# Reshaping a Minibinder Against Csm2

The target is Csm2, a type III-A CRISPR-associated protein from Marinitoga, or possibly one domain of it. Its site is a mostly helical surface, with hydrophobic and aromatic side chains bordered by charged ones.

Target sequence: MSIDNVVNRIKNLKTFEDYDTEQMIKDAEIIAETAHKNGAKTNQIRKIHTHITKIYSAVSSRNLEDNIIPQDIKDEILFIKPLIAYNTVRNSNLSDLKRVLDPSIDKIKSIKSFEKFKKFYDSIVAYFKFYEENNKVNYKGGKR

The 80-residue starting binder meets this site with two helices: NDIENMSKEEYEELEEEIKELLKQFKKFKKRGLKRLKKLRKSKNGDKEQIEMVIEYLELIDDLEEDINERLAEVRERLAQ

Nothing here is measured in an experiment; structures and outcomes alike are computed. Each variant is built from, and compared with, the best design so far, called the incumbent. Replacements are always in the binder.

## 1. R35Y and L59Q

Binder Arg35 forms a salt bridge with target Asp72, and binder Leu59 rests on target Phe79. The variant underperforms in silico. Tyr35 offers Asp72 a hydrogen bond instead, while Gln59 only grazes the target. Losing a charge pair and a hydrophobic contact together is the likely cost.

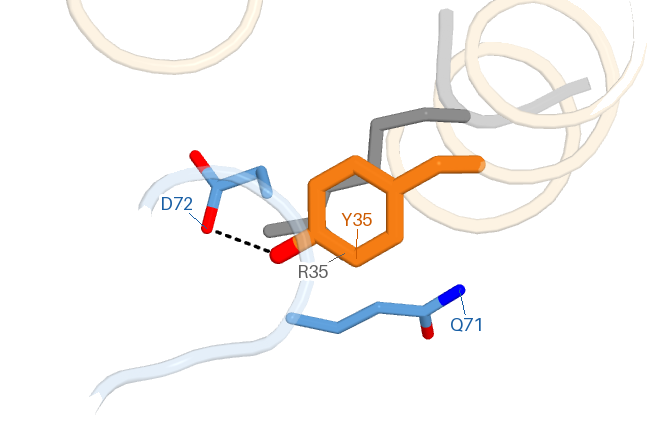
R35Y is shown with Gln71 and Asp72, with the old side chain gray, the new one orange and target residues blue. Each close-up shows one of several predicted models, with close polar atoms joined by dashes; only those that persist from model to model count as bonds in the text.

## 2. F28K and Y56L

Binder Phe28 covers target Leu78, Phe79 and Pro82; binder Tyr56 meets target His51, Glu76 and Phe79. Computed binding goes down sharply. Both new residues retain only Phe79 from their old partners, although Lys28 gains a salt bridge to target Glu76. That bridge probably cannot repay the lost packing.

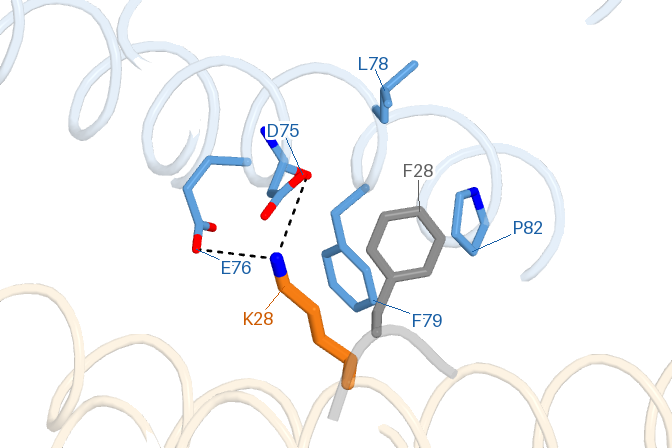
F28K appears beside target Leu78, Phe79, Pro82 and Glu76.

## 3. Q49R and Y56L

Binder Gln49 lies against target Arg62, and Tyr56 again starts against target His51, Glu76 and Phe79. This pair outperforms in silico and is carried forward. Leu56 keeps Glu76 and Phe79, binder Gln24 reaches target Pro82, and binder Arg35 moves its salt bridge to target Asp75. These adjustments may help, but Arg49 sits beside a like charge, so the contacts do not fully explain the gain.

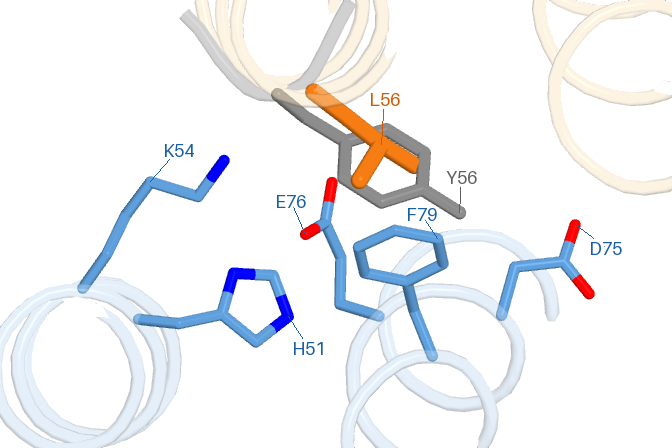
Y56L is shown with target His51, Glu76 and Phe79.

## 4. I60F, L63V and D66Q

Binder Ile60 and Leu63 touch target Phe79, with Leu63 also reaching target Lys47, Leu83 and Tyr86. Binder Asp66 hydrogen-bonds to Tyr86 and pairs with target Arg90. The replacements are predicted to destabilize the complex greatly. No reliable binding arrangement emerges, so the cause cannot be traced.

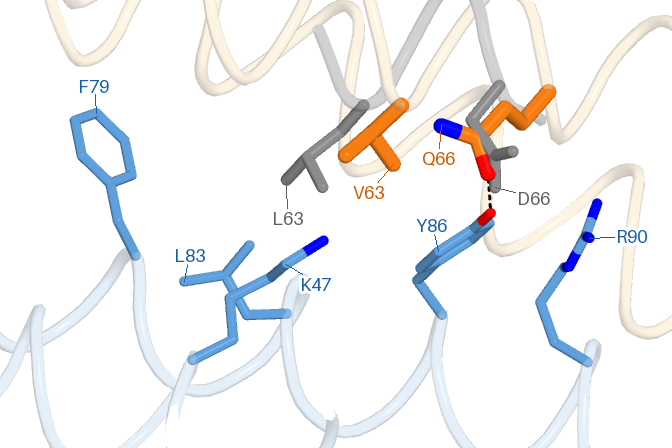
L63V and D66Q appear with target Phe79, Tyr86 and Arg90.

## 5. Y11L, E17D and L21V

In the binder, Tyr11 has no consistent contact, Glu17 grazes target Val89, and Leu21 meets target Pro82, Ala85 and Tyr86. Computed binding is essentially unchanged, and the incumbent stays. Leu11 and Asp17 remain peripheral, while Val21 keeps Ala85 and Tyr86, suggesting that a smaller hydrophobic residue suffices.

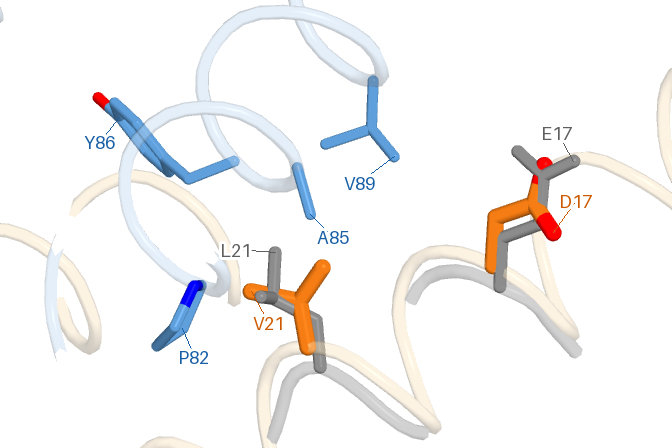
L21V and E17D are shown with target Pro82, Ala85, Tyr86 and Val89.

## 6. F28L and R35I

Binder Phe28 spans target Leu78, Phe79 and Pro82, while binder Arg35 pairs with target Asp75. The variant comes out far behind in the prediction. It cannot be placed confidently, perhaps because a ring and a charge pair disappear together.

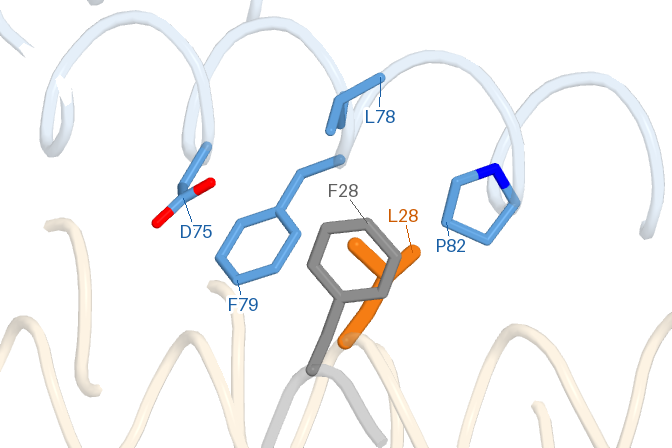
F28L appears beside target Leu78, Phe79 and Pro82.

## 7. I18V and R49E

Binder Ile18 touches target Val89, and binder Arg49 lies against target Arg62. Computed binding goes down. Val18 scarcely reaches Val89, and Glu49 settles near target Asp72 instead of pairing with Arg62. The charge reversal may simply exchange one repulsion for another.

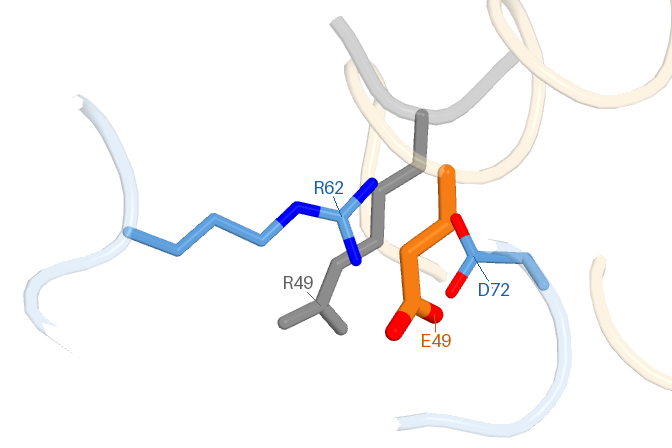
R49E is shown with target Arg62 and Asp72.

## 8. I18F, F28V and R70E

Binder Ile18 meets target Val89, and Phe28 covers target Leu78, Phe79 and Pro82. Binder Arg70 hydrogen-bonds to the Val89 backbone beside target Arg90. The variant underperforms badly in silico. Phe18 keeps Val89 and Glu70 pairs with Arg90, but Val28 holds only Phe79, and binder Asp66 loses its hydrogen bond to target Tyr86. These losses probably outweigh the new salt bridge.

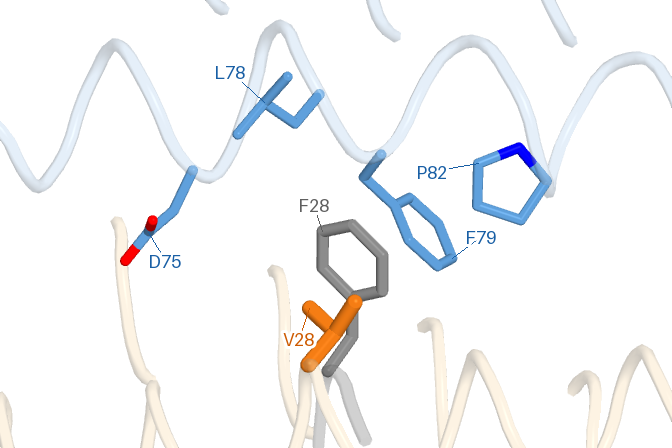
F28V appears with target Leu78, Phe79 and Pro82.

## 9. F28I and D66Y

Binder Phe28 sits on the patch around target Phe79, while Asp66 engages target Tyr86 and Arg90. Computed binding drops steeply. No dependable pose results, so blaming the missing ring or the missing carboxylate remains a guess.

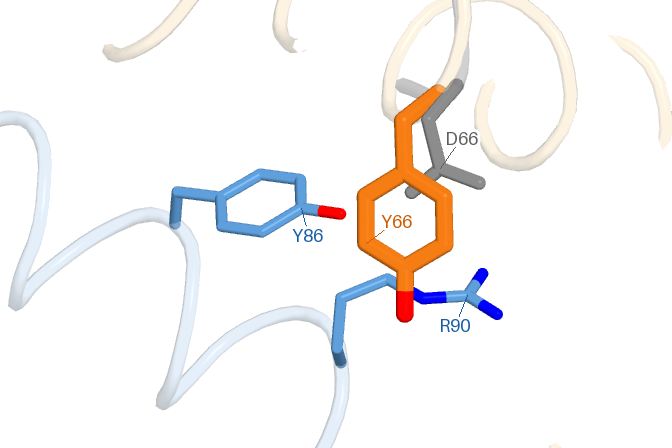
D66Y, laid onto the incumbent's pose, is shown with target Tyr86 and Arg90.

## 10. L21I, F25I and R70W

Binder Leu21 and Phe25 both touch target Pro82 and Tyr86, and Arg70 meets target Val89 and Arg90. The variant comes out behind in the prediction. Ile21 trades Pro82 for Val89, and Ile25 retains only target Phe79. Trp70 spreads over Tyr86, Val89 and Arg90, apparently without offsetting the thinner cover on Pro82.

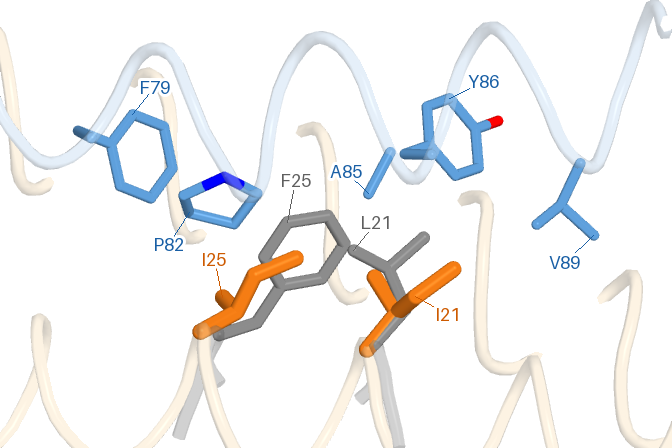
L21I and F25I appear with target Phe79, Pro82, Tyr86 and Val89.

## 11. F28W, L56I and I67N

Binder Phe28 and Leu56 both contact target Phe79, while Ile67 rests on target Tyr86 and Val89. These replacements are predicted to destabilize the complex severely. The binder shifts: Trp28 meets target Lys81 and Pro82, Ile56 meets target His51 and Phe79, and Asn67 disengages. Tryptophan may be too bulky here, and asparagine too polar.

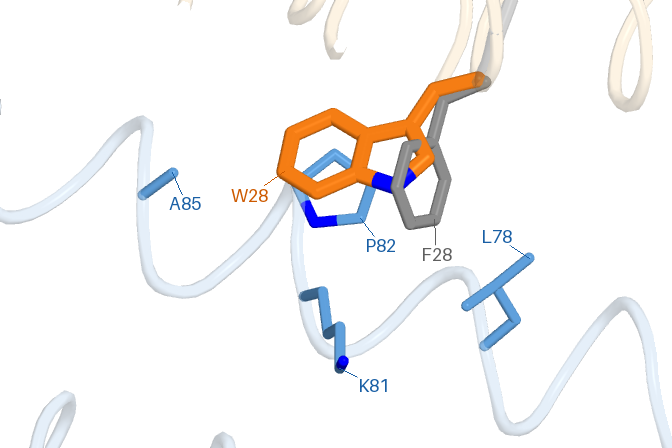
F28W is shown with target Leu78, Lys81 and Pro82, with the old binder laid onto the new pose.

## 12. F25Y, R49S and M52R

In the binder, Phe25 covers target Phe79, Pro82 and Tyr86; Arg49 touches target Arg62; and Met52 nestles against target Ala58, Ile73 and Glu76. In silico, the variant underperforms by a wide margin. Tyr25 and Ser49 gain hydrogen bonds, and Arg52 bridges to target Asp72 and Glu76. However, Tyr25 leaves Tyr86, and Arg52 leaves Ile73 and nears positive Arg62, suggesting that polar gains cannot replace this packing.

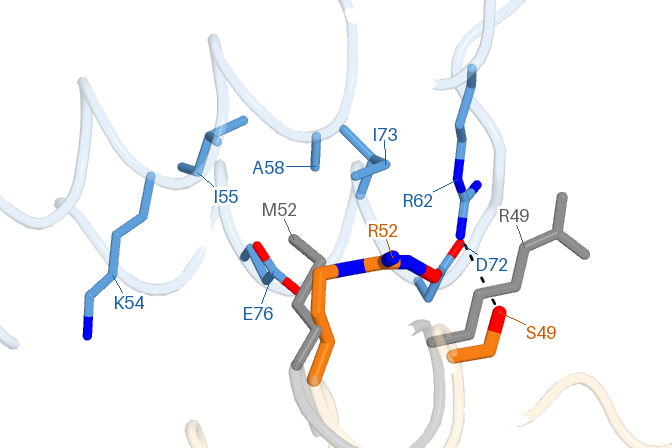
M52R and R49S appear with target Ala58, Arg62, Asp72, Ile73 and Glu76.

## 13. R31E and M52Y

Binder Arg31 pairs with target Asp75, and Met52 contacts target Ala58, Ile73 and Glu76. Computed binding goes far down. Glu31 makes no lasting contact, plausibly repelled by Asp75. Tyr52 hydrogen-bonds to target His51 but leaves Ala58 and Ile73, which flexible methionine may fit better.

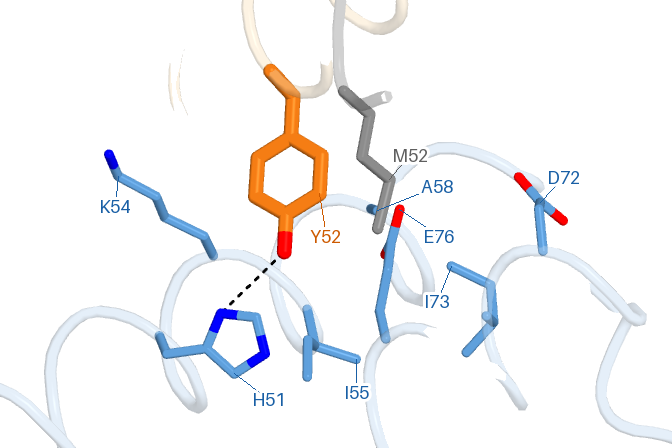
M52Y is shown with target His51, Lys54, Ala58, Ile73 and Glu76.

## 14. F28Y and R35E

Binder Phe28 lies across target Leu78, Phe79 and Pro82, and Arg35 bridges to target Asp75. The pair is predicted to destabilize the complex. Tyr28 preserves the ring's contacts, whereas Glu35 only brushes target Gln71 and Asp72. An acid facing this acidic edge is the likelier cause, though it is not tested alone.

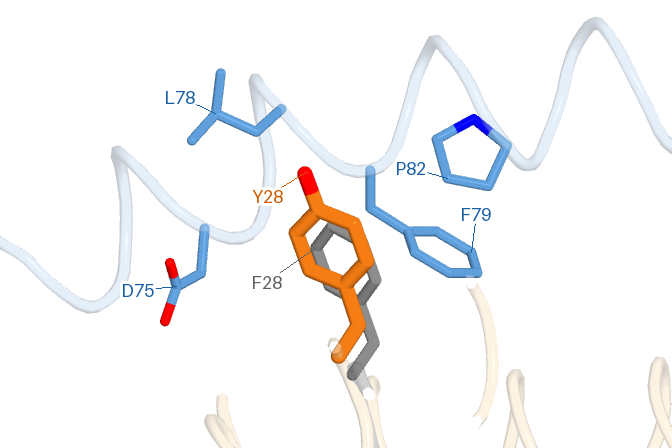
F28Y appears beside target Leu78, Phe79 and Pro82.

## 15. Q24K and L63T

Binder Gln24 touches target Pro82, and Leu63 reaches target Lys47, Phe79, Leu83 and Tyr86. The prediction puts this variant behind. Lys24 disengages, Thr63 keeps only Tyr86, and binder Asp66 switches its salt bridge from target Arg90 to Lys47. Threonine is probably too short and polar for this surface.

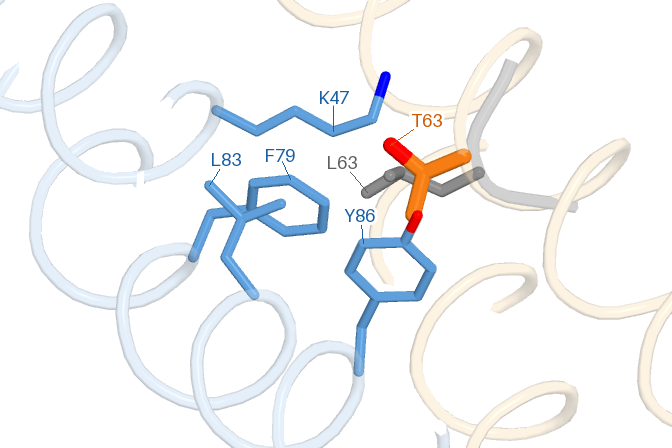
L63T is shown with target Lys47, Phe79, Leu83 and Tyr86.

## 16. R49Q, L63I and D66V

Binder Arg49 meets target Arg62, Leu63 spans target Phe79 and Tyr86, and Asp66 engages Tyr86 and target Arg90. The variant underperforms heavily in silico. As in variant 4, which also replaces Leu63 and Asp66, no trustworthy pose emerges, hinting that one or both help seat the binder.

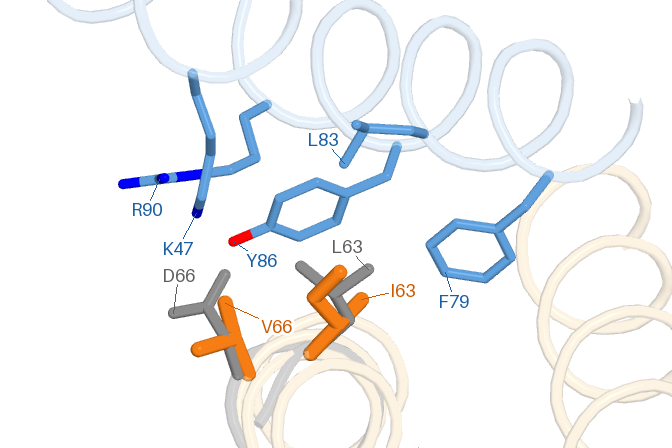
L63I and D66V appear with target Phe79, Tyr86 and Arg90.

## 17. L21V, F28H and R70Y

Binder Leu21 touches target Pro82, Ala85 and Tyr86; Phe28 covers target Leu78, Phe79 and Pro82; and Arg70 lies against target Arg90. The variant comes out ahead in the prediction and becomes the incumbent. Val21 keeps Ala85 and Tyr86, His28 preserves the ring's contacts, and Tyr70 rests on Arg90. Binder Asn1 also gains a hydrogen bond to the backbone of target Val89. Removing a like charge while retaining most packing may explain the gain, but no replacement is isolated.

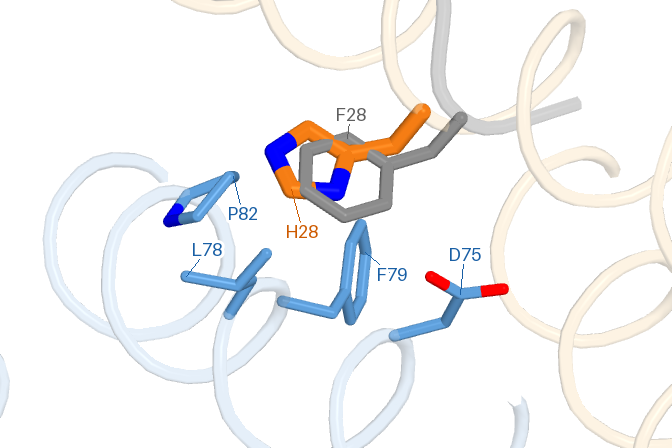
F28H is shown with target Leu78, Phe79 and Pro82.

## 18. V21Q and E55K

Binder Val21 rests on target Ala85 and Tyr86, and Glu55 pairs with target Lys54. Computed binding falls sharply. The binder's placement becomes uncertain; a polar group on a hydrophobic patch and a lysine facing another lysine are both plausible causes.

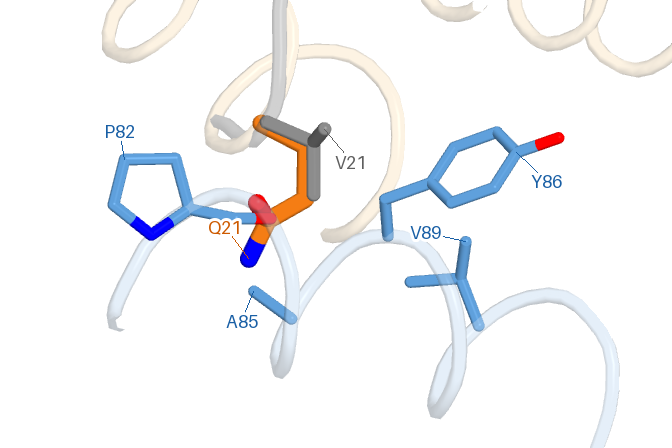
V21Q, laid onto the incumbent's pose, appears with target Ala85 and Tyr86.

## What the predictions favor

The best design is variant 17, which carries L21V, F28H, Q49R, Y56L and R70Y. It outperforms the starting binder in silico, and its interface is predicted with confidence.

Final sequence: NDIENMSKEEYEELEEEIKEVLKQFKKHKKRGLKRLKKLRKSKNGDKERIEMVIELLELIDDLEEDINEYLAEVRERLAQ

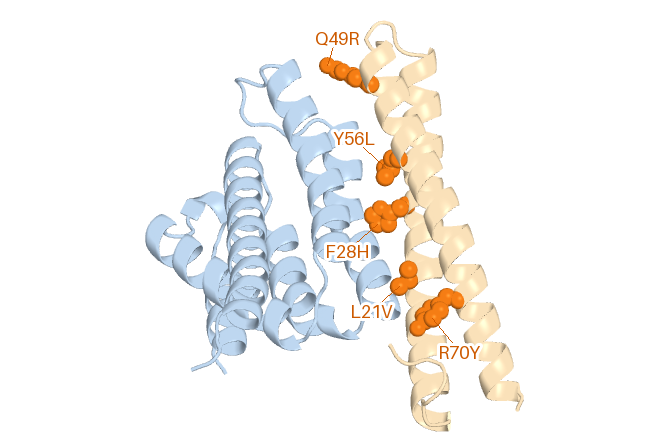
The final complex shows the target in pale blue and the binder in pale orange, with side chains that differ from the start as orange spheres.

Because replacements come in groups, each position's preference is an inference. The predictions favor hydrophobic cover along target Leu78, Phe79, Pro82, Ala85, Tyr86 and Val89. In the binder, that means Ile18, valine or leucine at 21, Phe25, and a single aromatic ring at 28, supported by Leu56, Leu59, Ile60, Leu63 and Ile67. Flexible Met52 suits target Ala58 and Ile73.

Around this core, they favor binder arginines at 31 and 35 near target Asp75, Glu55 opposite target Lys54, Asp66 beside target Tyr86 and Arg90, and neutral Tyr70 against Arg90. They disfavor aliphatic residues, lysine or tryptophan at binder position 28, acids at 31 or 35, and polar replacements in the hydrophobic core. A new salt bridge is no assurance of better predicted binding when packing is lost with it.